The target is a MerR family transcriptional regulator from Candidatus Methanollivieraceae.

Target sequence: MFIRKRSSYPILKVEWEGERLISMQELSFRCKLHPEVIEHYVELDLISPIKYGEKGYLFRESAVDKVRIIQRLRRDLGVNLISAGIILDLLDEIDELKKEVSRLRKMR

Starting minibinder sequence: GLSASEQVQAKIDRGEKVSPELWEEFYEEHEKIKEEAEKLLAELKEKAAQGDPKYQKLYKKQLVRWFKGEDPETFLAAIKKAIAEVEQ

This is the structural model for those sequences.
């Protein structure tokens, strides 16, 4: 099994302009889940860190809900990881559509 | 005694390190909370399968809340209250 190493590209400073970033430790604490499990989800591309720097991975605050959803799909419904990824992608698309609907309604 | 969650919170509040052993107690405690939530969902599924519309509606609502990622302690308190309201 090949573990993908971090790119040699320079790490750019990413300023958050509408979403707070949390550390792996904060994510683990809020999900009440071992960081090793969350690292596994990152390796499988189910959760994407925003930034990788001196303090390690940073995540959007929305990652808390995504980690909980993945765990519950897996443990309570037996959803495989590929299918969990598809479900997360569909949930993201639904969220984007809801934001667009909300935006259009506020323009009235 | 303080629960593992209370001990972890207290150490964080005081700026103290949390030992690996205390972290393991914290994760185990919350695993039990998740298991209790899942057990109540399973019980609602069984009651809903018996055909009572009140339980069918309650089960679907709680199932959606759980799979949308609601915090386990918040979910557990809410589902217990909702069950009690249906059963009164």

All structures and outcomes here are computed predictions, with nothing measured in an assay.

Binder E31 forms a salt bridge with target R75, and binder F67 rests against target R72, L73, D76 and L77. Would E31→Y with F67→G be expected to raise or lower binding relative to the starting design, the first parent sequence? Lower it sharply, most likely. The variant has no reliable modelled pose. Losing either the charge or the buried ring could be responsible.

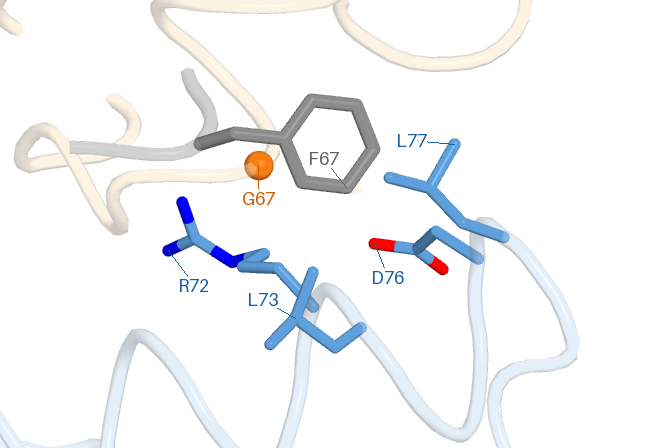
F67→G near target R72, L73, D76 and L77, with the old side chain gray, the new one orange and target residues blue. Dashes in these pictures mark polar contacts in a single prediction; some don't hold up in repeat predictions, and the text doesn't count them.

Binder I12 touches target F29, while binder Y27 hydrogen-bonds to target S28 and lies against K32, L33 and H34. If we introduce I12→V and Y27→D, should the binder improve? No, expect a steep decline. Its placement becomes uncertain, perhaps because both replacements offer less nonpolar surface.

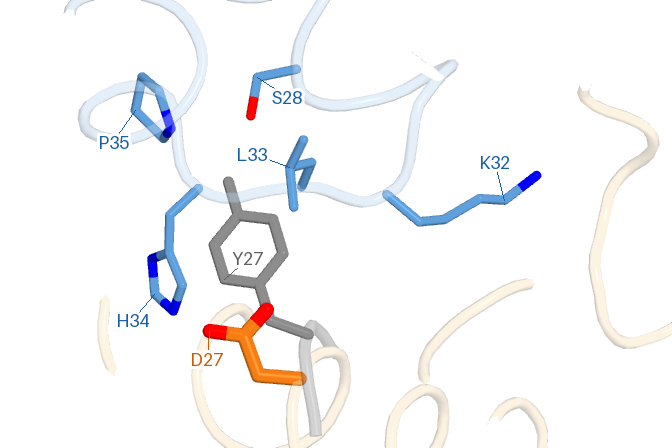
Y27→D, overlaid on the parent's pose, near target S28, K32, L33 and H34.

Does E31→D, alone at the binder's salt bridge to target R75, gain or lose predicted affinity? It loses a great deal, and no clear pose emerges. Aspartate keeps the charge but is one carbon shorter, which suggests that reach matters.

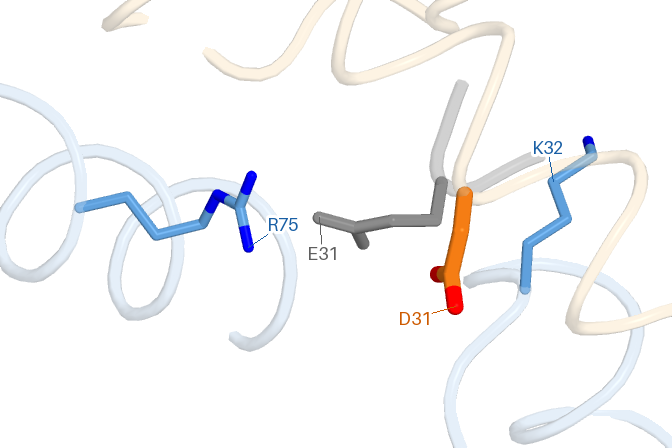
E31→D near target K32 and R75.

Binder F26 lies against target F29 and K32, and binder E31 pairs with target R75. Would F26→W with E31→K be expected to raise or lower binding? Lower it greatly, most likely. The model cannot place this variant reliably. Lysine probably repels R75, and tryptophan may also crowd its site.

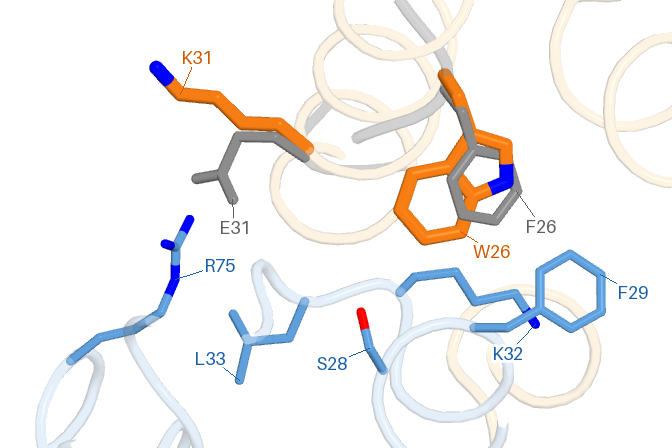
F26→W and E31→K, overlaid on the parent's pose, near target F29, K32 and R75.

Binder D71, in a loop, makes salt bridges with target K32 and R68. Should we expect D71→S to improve the binder? No, expect a large decline, with no dependable pose. Neutral serine cannot offset those positive charges, so this lone mutation points to a need for the carboxylate.

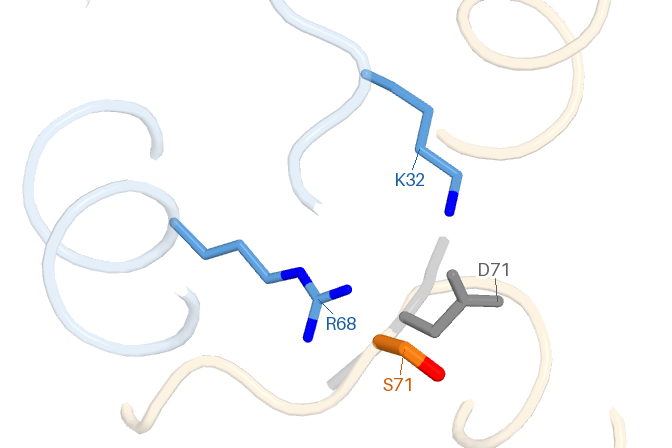
D71→S near target K32 and R68.

Binder I12 contacts target F29, and binder E24 only grazes target H34. Does the variant with I12→D and E24→T gain or lose computed affinity? It is predicted to lose heavily, and its position is unresolved. A charge beside the F29 ring is the likelier cause, though this trial cannot separate the mutations.

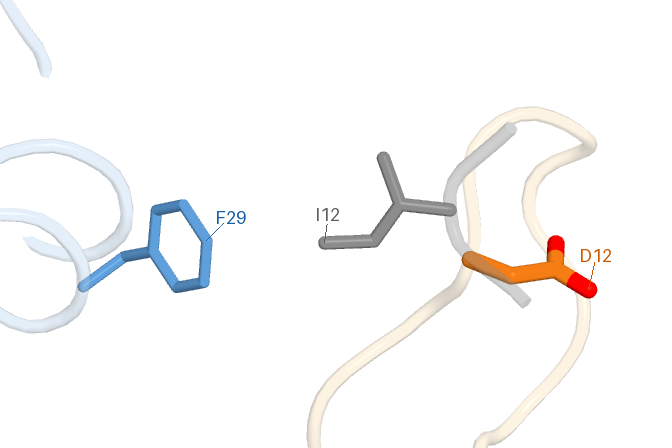
I12→D, overlaid on the parent's pose, near target F29.

Would E31→I, at the binder's contact with target R75, be expected to raise or lower binding? Lower it substantially, most likely. No convincing complex forms in the model. Isoleucine cannot make a salt bridge, and together with the aspartate result this suggests that both charge and length count.

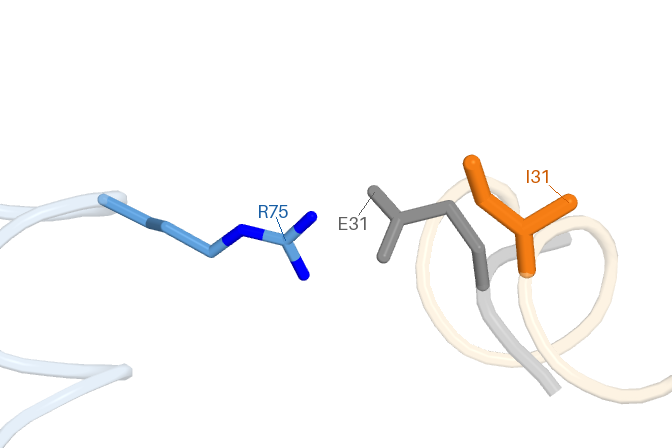
E31→I near target R75.

Binder Q9 brushes target F29, and binder F67 sits against target R72, L73, D76 and L77. If we introduce Q9→F and F67→L, should the binder improve? No, expect a severe decline, with the pose left in doubt. Leucine may fill the site less well than a flat ring, although F9 could also interfere.

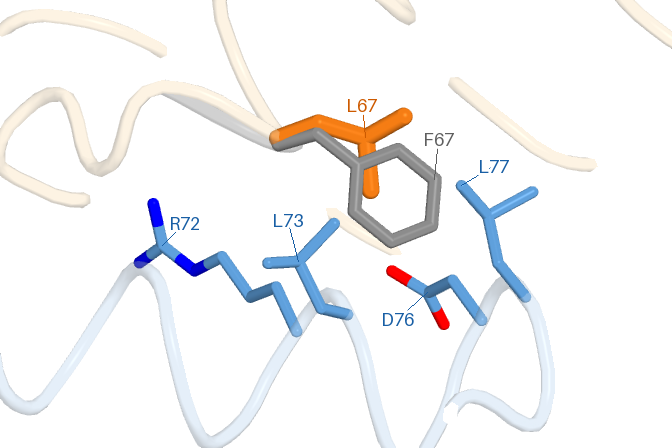
F67→L near target R72, L73, D76 and L77.

Binder F26 meets target F29 and K32. Is the F26→N variant expected to gain or lose affinity? It loses much of its predicted affinity, and the model finds no trustworthy arrangement. Small, polar asparagine is probably a poor partner for an aromatic ring and the carbon chain of a lysine.

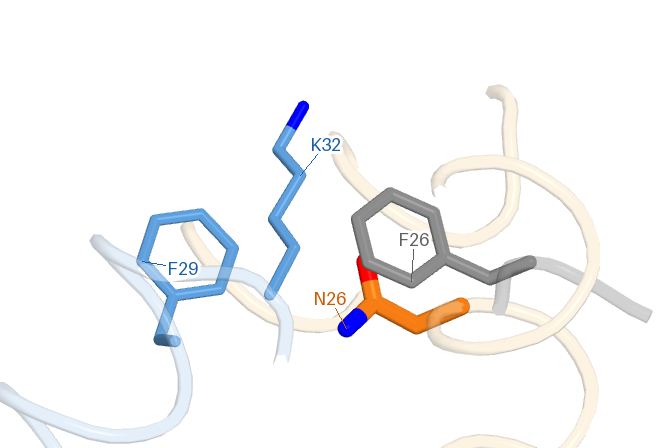
F26→N near target F29 and K32.

Binder W23 leans on target F29, while binder P72 lightly touches target R68 and R72. Would W23→L with P72→A be predicted to raise or lower binding? Lower it sharply, most likely. The pose is unreliable. Leucine may cover too little of F29, but the loss of proline could contribute.

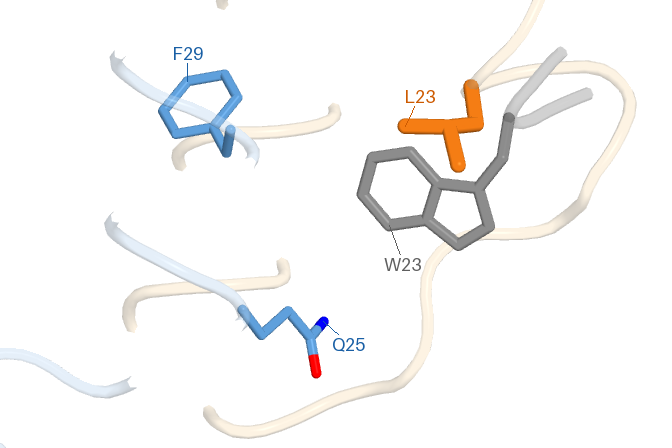
W23→L near target Q25 and F29.

Binder W23 touches target F29, and binder E38 lies against target R75 and D76, pairing with the arginine despite the nearby like charge. Should we expect W23→N with E38→D to improve the binder? No, expect a large decline and no settled pose. Removing the ring and shortening the acid could each weaken a contact.

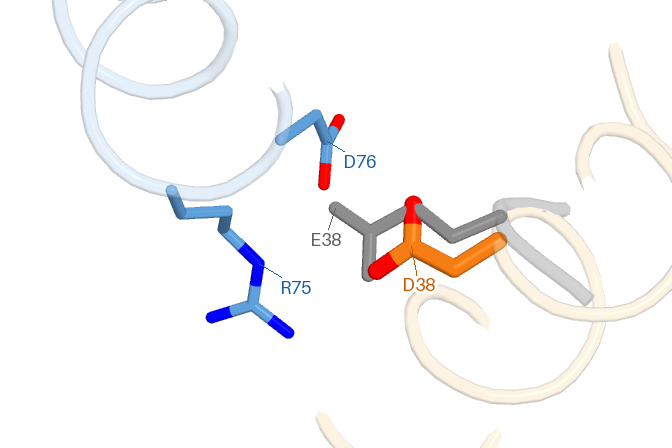
E38→D, overlaid on the parent's pose, near target R75 and D76.

Binder E24 skims target H34, and binder K68 sits near the like charge of target K98. Does the variant with E24→D and K68→Y gain or lose modelled affinity? It is predicted to lose affinity, though less than the earlier variants, and its placement is uncertain. The contacts do not explain this, since removing a repulsion might have helped.

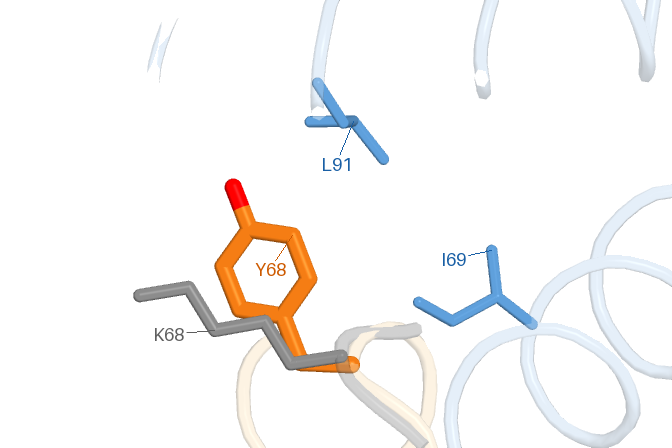
K68→Y near target I69 and L91.

Binder S5 has no steady target contact, while binder K34 hydrogen-bonds to target Q71 and the backbone of K32. Would S5→E with K34→Y be expected to raise or lower binding? Raise it, most likely, and both mutations enter the parent sequence. E5 now touches target F29, and Y34 lies along target Q71, R72 and R75 while hydrogen-bonding to D76. Binder G69 loses its backbone hydrogen bond to target R68. An uncharged ring plausibly suits the arginines better than lysine does, but E5 may share the credit.

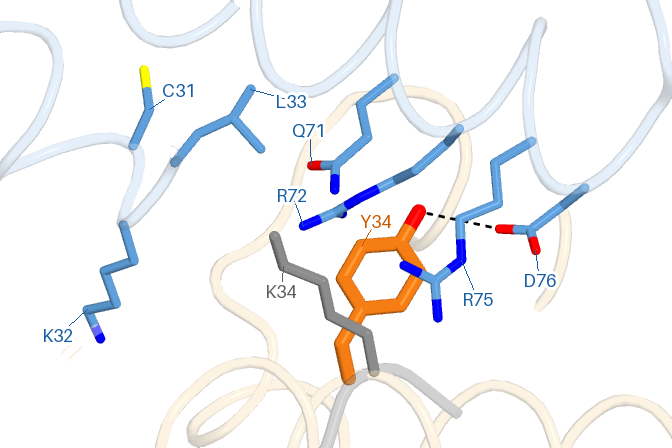
K34→Y near target K32, Q71, R72, R75 and D76.

Binder I12 contacts target F29. Binder W66 rests on target R72, makes a backbone hydrogen bond with it and also hydrogen-bonds to target D76. If we introduce I12→Y and W66→R, should the binder improve? No, expect a steep decline, without a credible pose. Arginine may repel R72, and tyrosine may be too bulky at position 12.

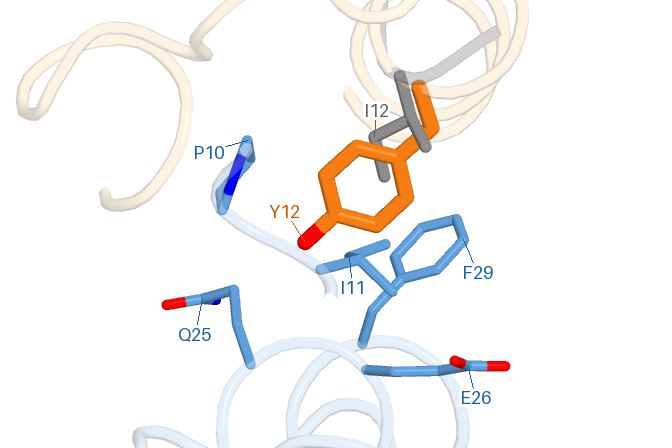
I12→Y near target Q25, E26 and F29.

Binder Y34 spans target Q71, R72 and R75 and bonds to D76, whereas binder L40 has no lasting target contact. Does the variant with Y34→D and L40→A gain or lose predicted affinity? Its predicted affinity falls. D34 only grazes target R75, A40 makes no steady contact, and binder E31 loses its salt bridge. New contacts from binder I12 to target E26, and from binder E16 and V18 to target Q25, apparently do not compensate. The missing ring is a plausible cause, though L40→A could matter too.

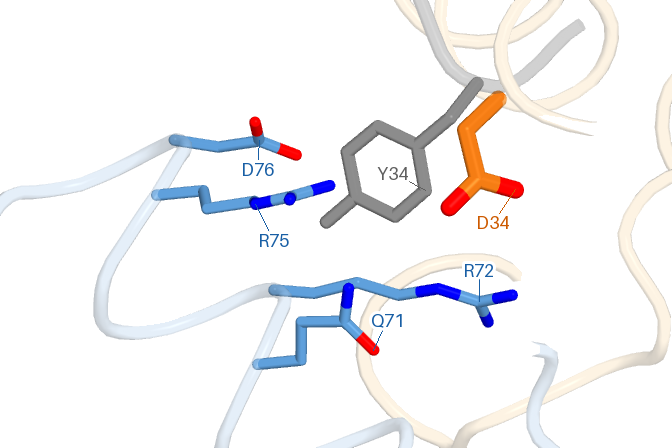
Y34→D near target Q71, R72, R75 and D76.

Binder I12 touches target F29, and binder K80 makes no steady target contact. Would I12→L with K80→E be predicted to raise or lower binding? Raise it, most likely, and both are carried forward. L12 still touches F29, and E80 remains without a steady partner, so the contacts leave the gain unexplained. Leucine may fit the helix better, or the added negative charge may suit this basic target surface.

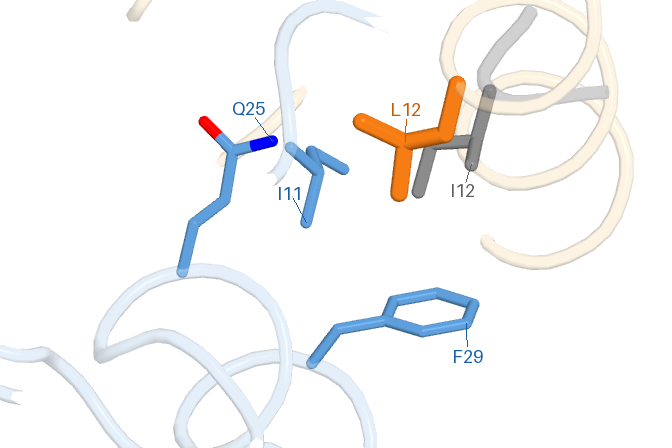
I12→L near target I11, Q25 and F29.

Binder P72, at the start of the fourth helix, just reaches target R72. Should we expect P72→S to improve the binder? Yes, improvement is expected, and S72 joins the parent sequence. Serine hydrogen-bonds to target R72, and binder G69 regains its backbone bond to target R68. Serine offers a hydroxyl and may let the neighbouring loop settle more favorably.

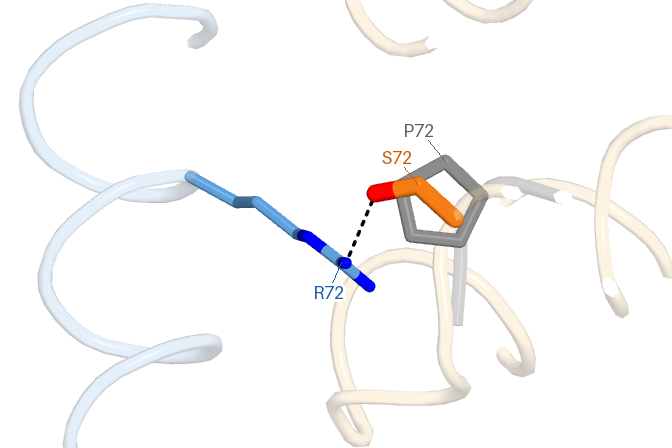
P72→S near target R72.

Binder W23 now touches target Q25 and F29, and binder F67 contacts target R72, L73, D76 and L77. Is the variant with W23→H and F67→V expected to gain or lose affinity? It suffers a large predicted loss. H23 has no steady target contact, and V67 reaches only target L77, which binder L63 now touches too. Both replacements seem too small for their sites.

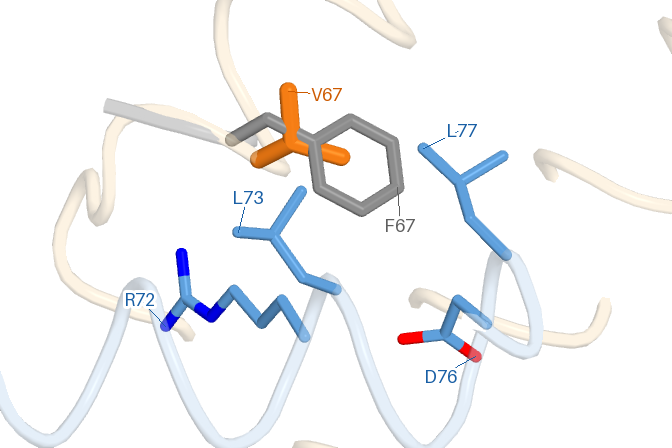
F67→V near target R72, L73, D76 and L77.

Binder E70, in the loop, makes a backbone hydrogen bond with target R72. Would E70→L be expected to raise or lower binding? Lower it greatly, most likely, leaving no reliable pose. Leucine could keep a backbone bond, so that contact does not explain the result. Glutamate may support the loop's shape or its attraction to the basic surface.

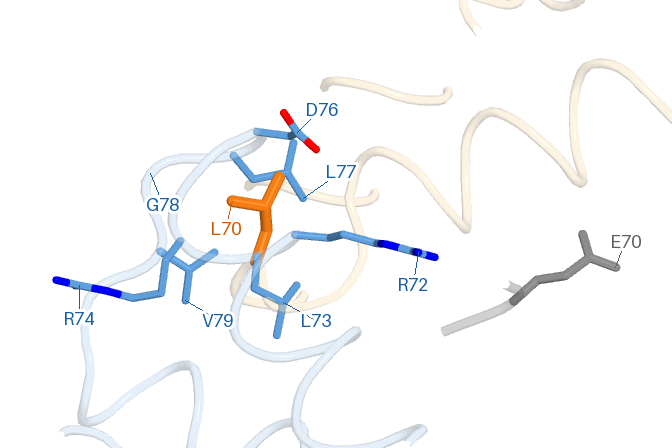
E70→L, overlaid on the parent's pose, near target R72, L73, R74 and D76.

The best design overall carries S5→E, I12→L, K34→Y, P72→S and K80→E. It is predicted to bind far better than the starting design, with a confidently modelled interface.

Final sequence: GLSAEEQVQAKLDRGEKVSPELWEEFYEEHEKIYEEAEKLLAELKEKAAQGDPKYQKLYKKQLVRWFKGEDSETFLAAIEKAIAEVEQ

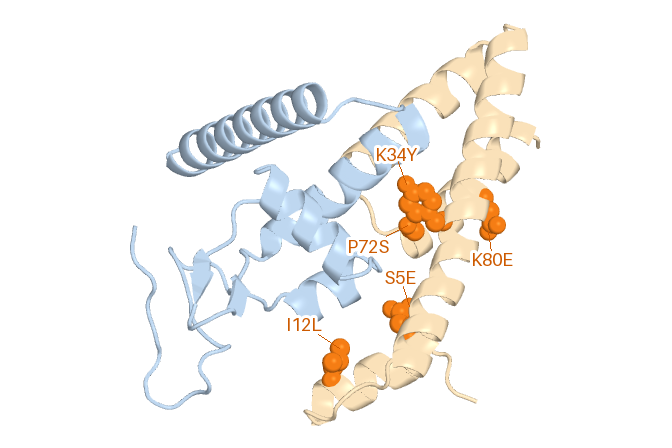
The final complex, with the target pale blue, the binder pale orange and side chains that differ from the start as orange spheres.

The predictions favor nonpolar cover around target F29, supplied by binder V8, L12, W23 and F26, with Y27 against target K32 to H34. They also favor aromatic side chains along the target helix from Q71 to L77: binder Y34, W66 and F67. Of these positions, only F26 is tested alone, so the other preferences are less certain.

The target's basic residues appear to want acids and hydrogen-bond partners. That means a full-length glutamate at binder position 31 for target R75, supported by E38, and an aspartate at 71 for target K32 and R68. Beside target R72, the predictions favor glutamate at 70 and serine at 72. They argue against shortening or neutralizing the salt-bridging acids, shrinking the aromatic contacts, and placing positive charge beside the target's arginines.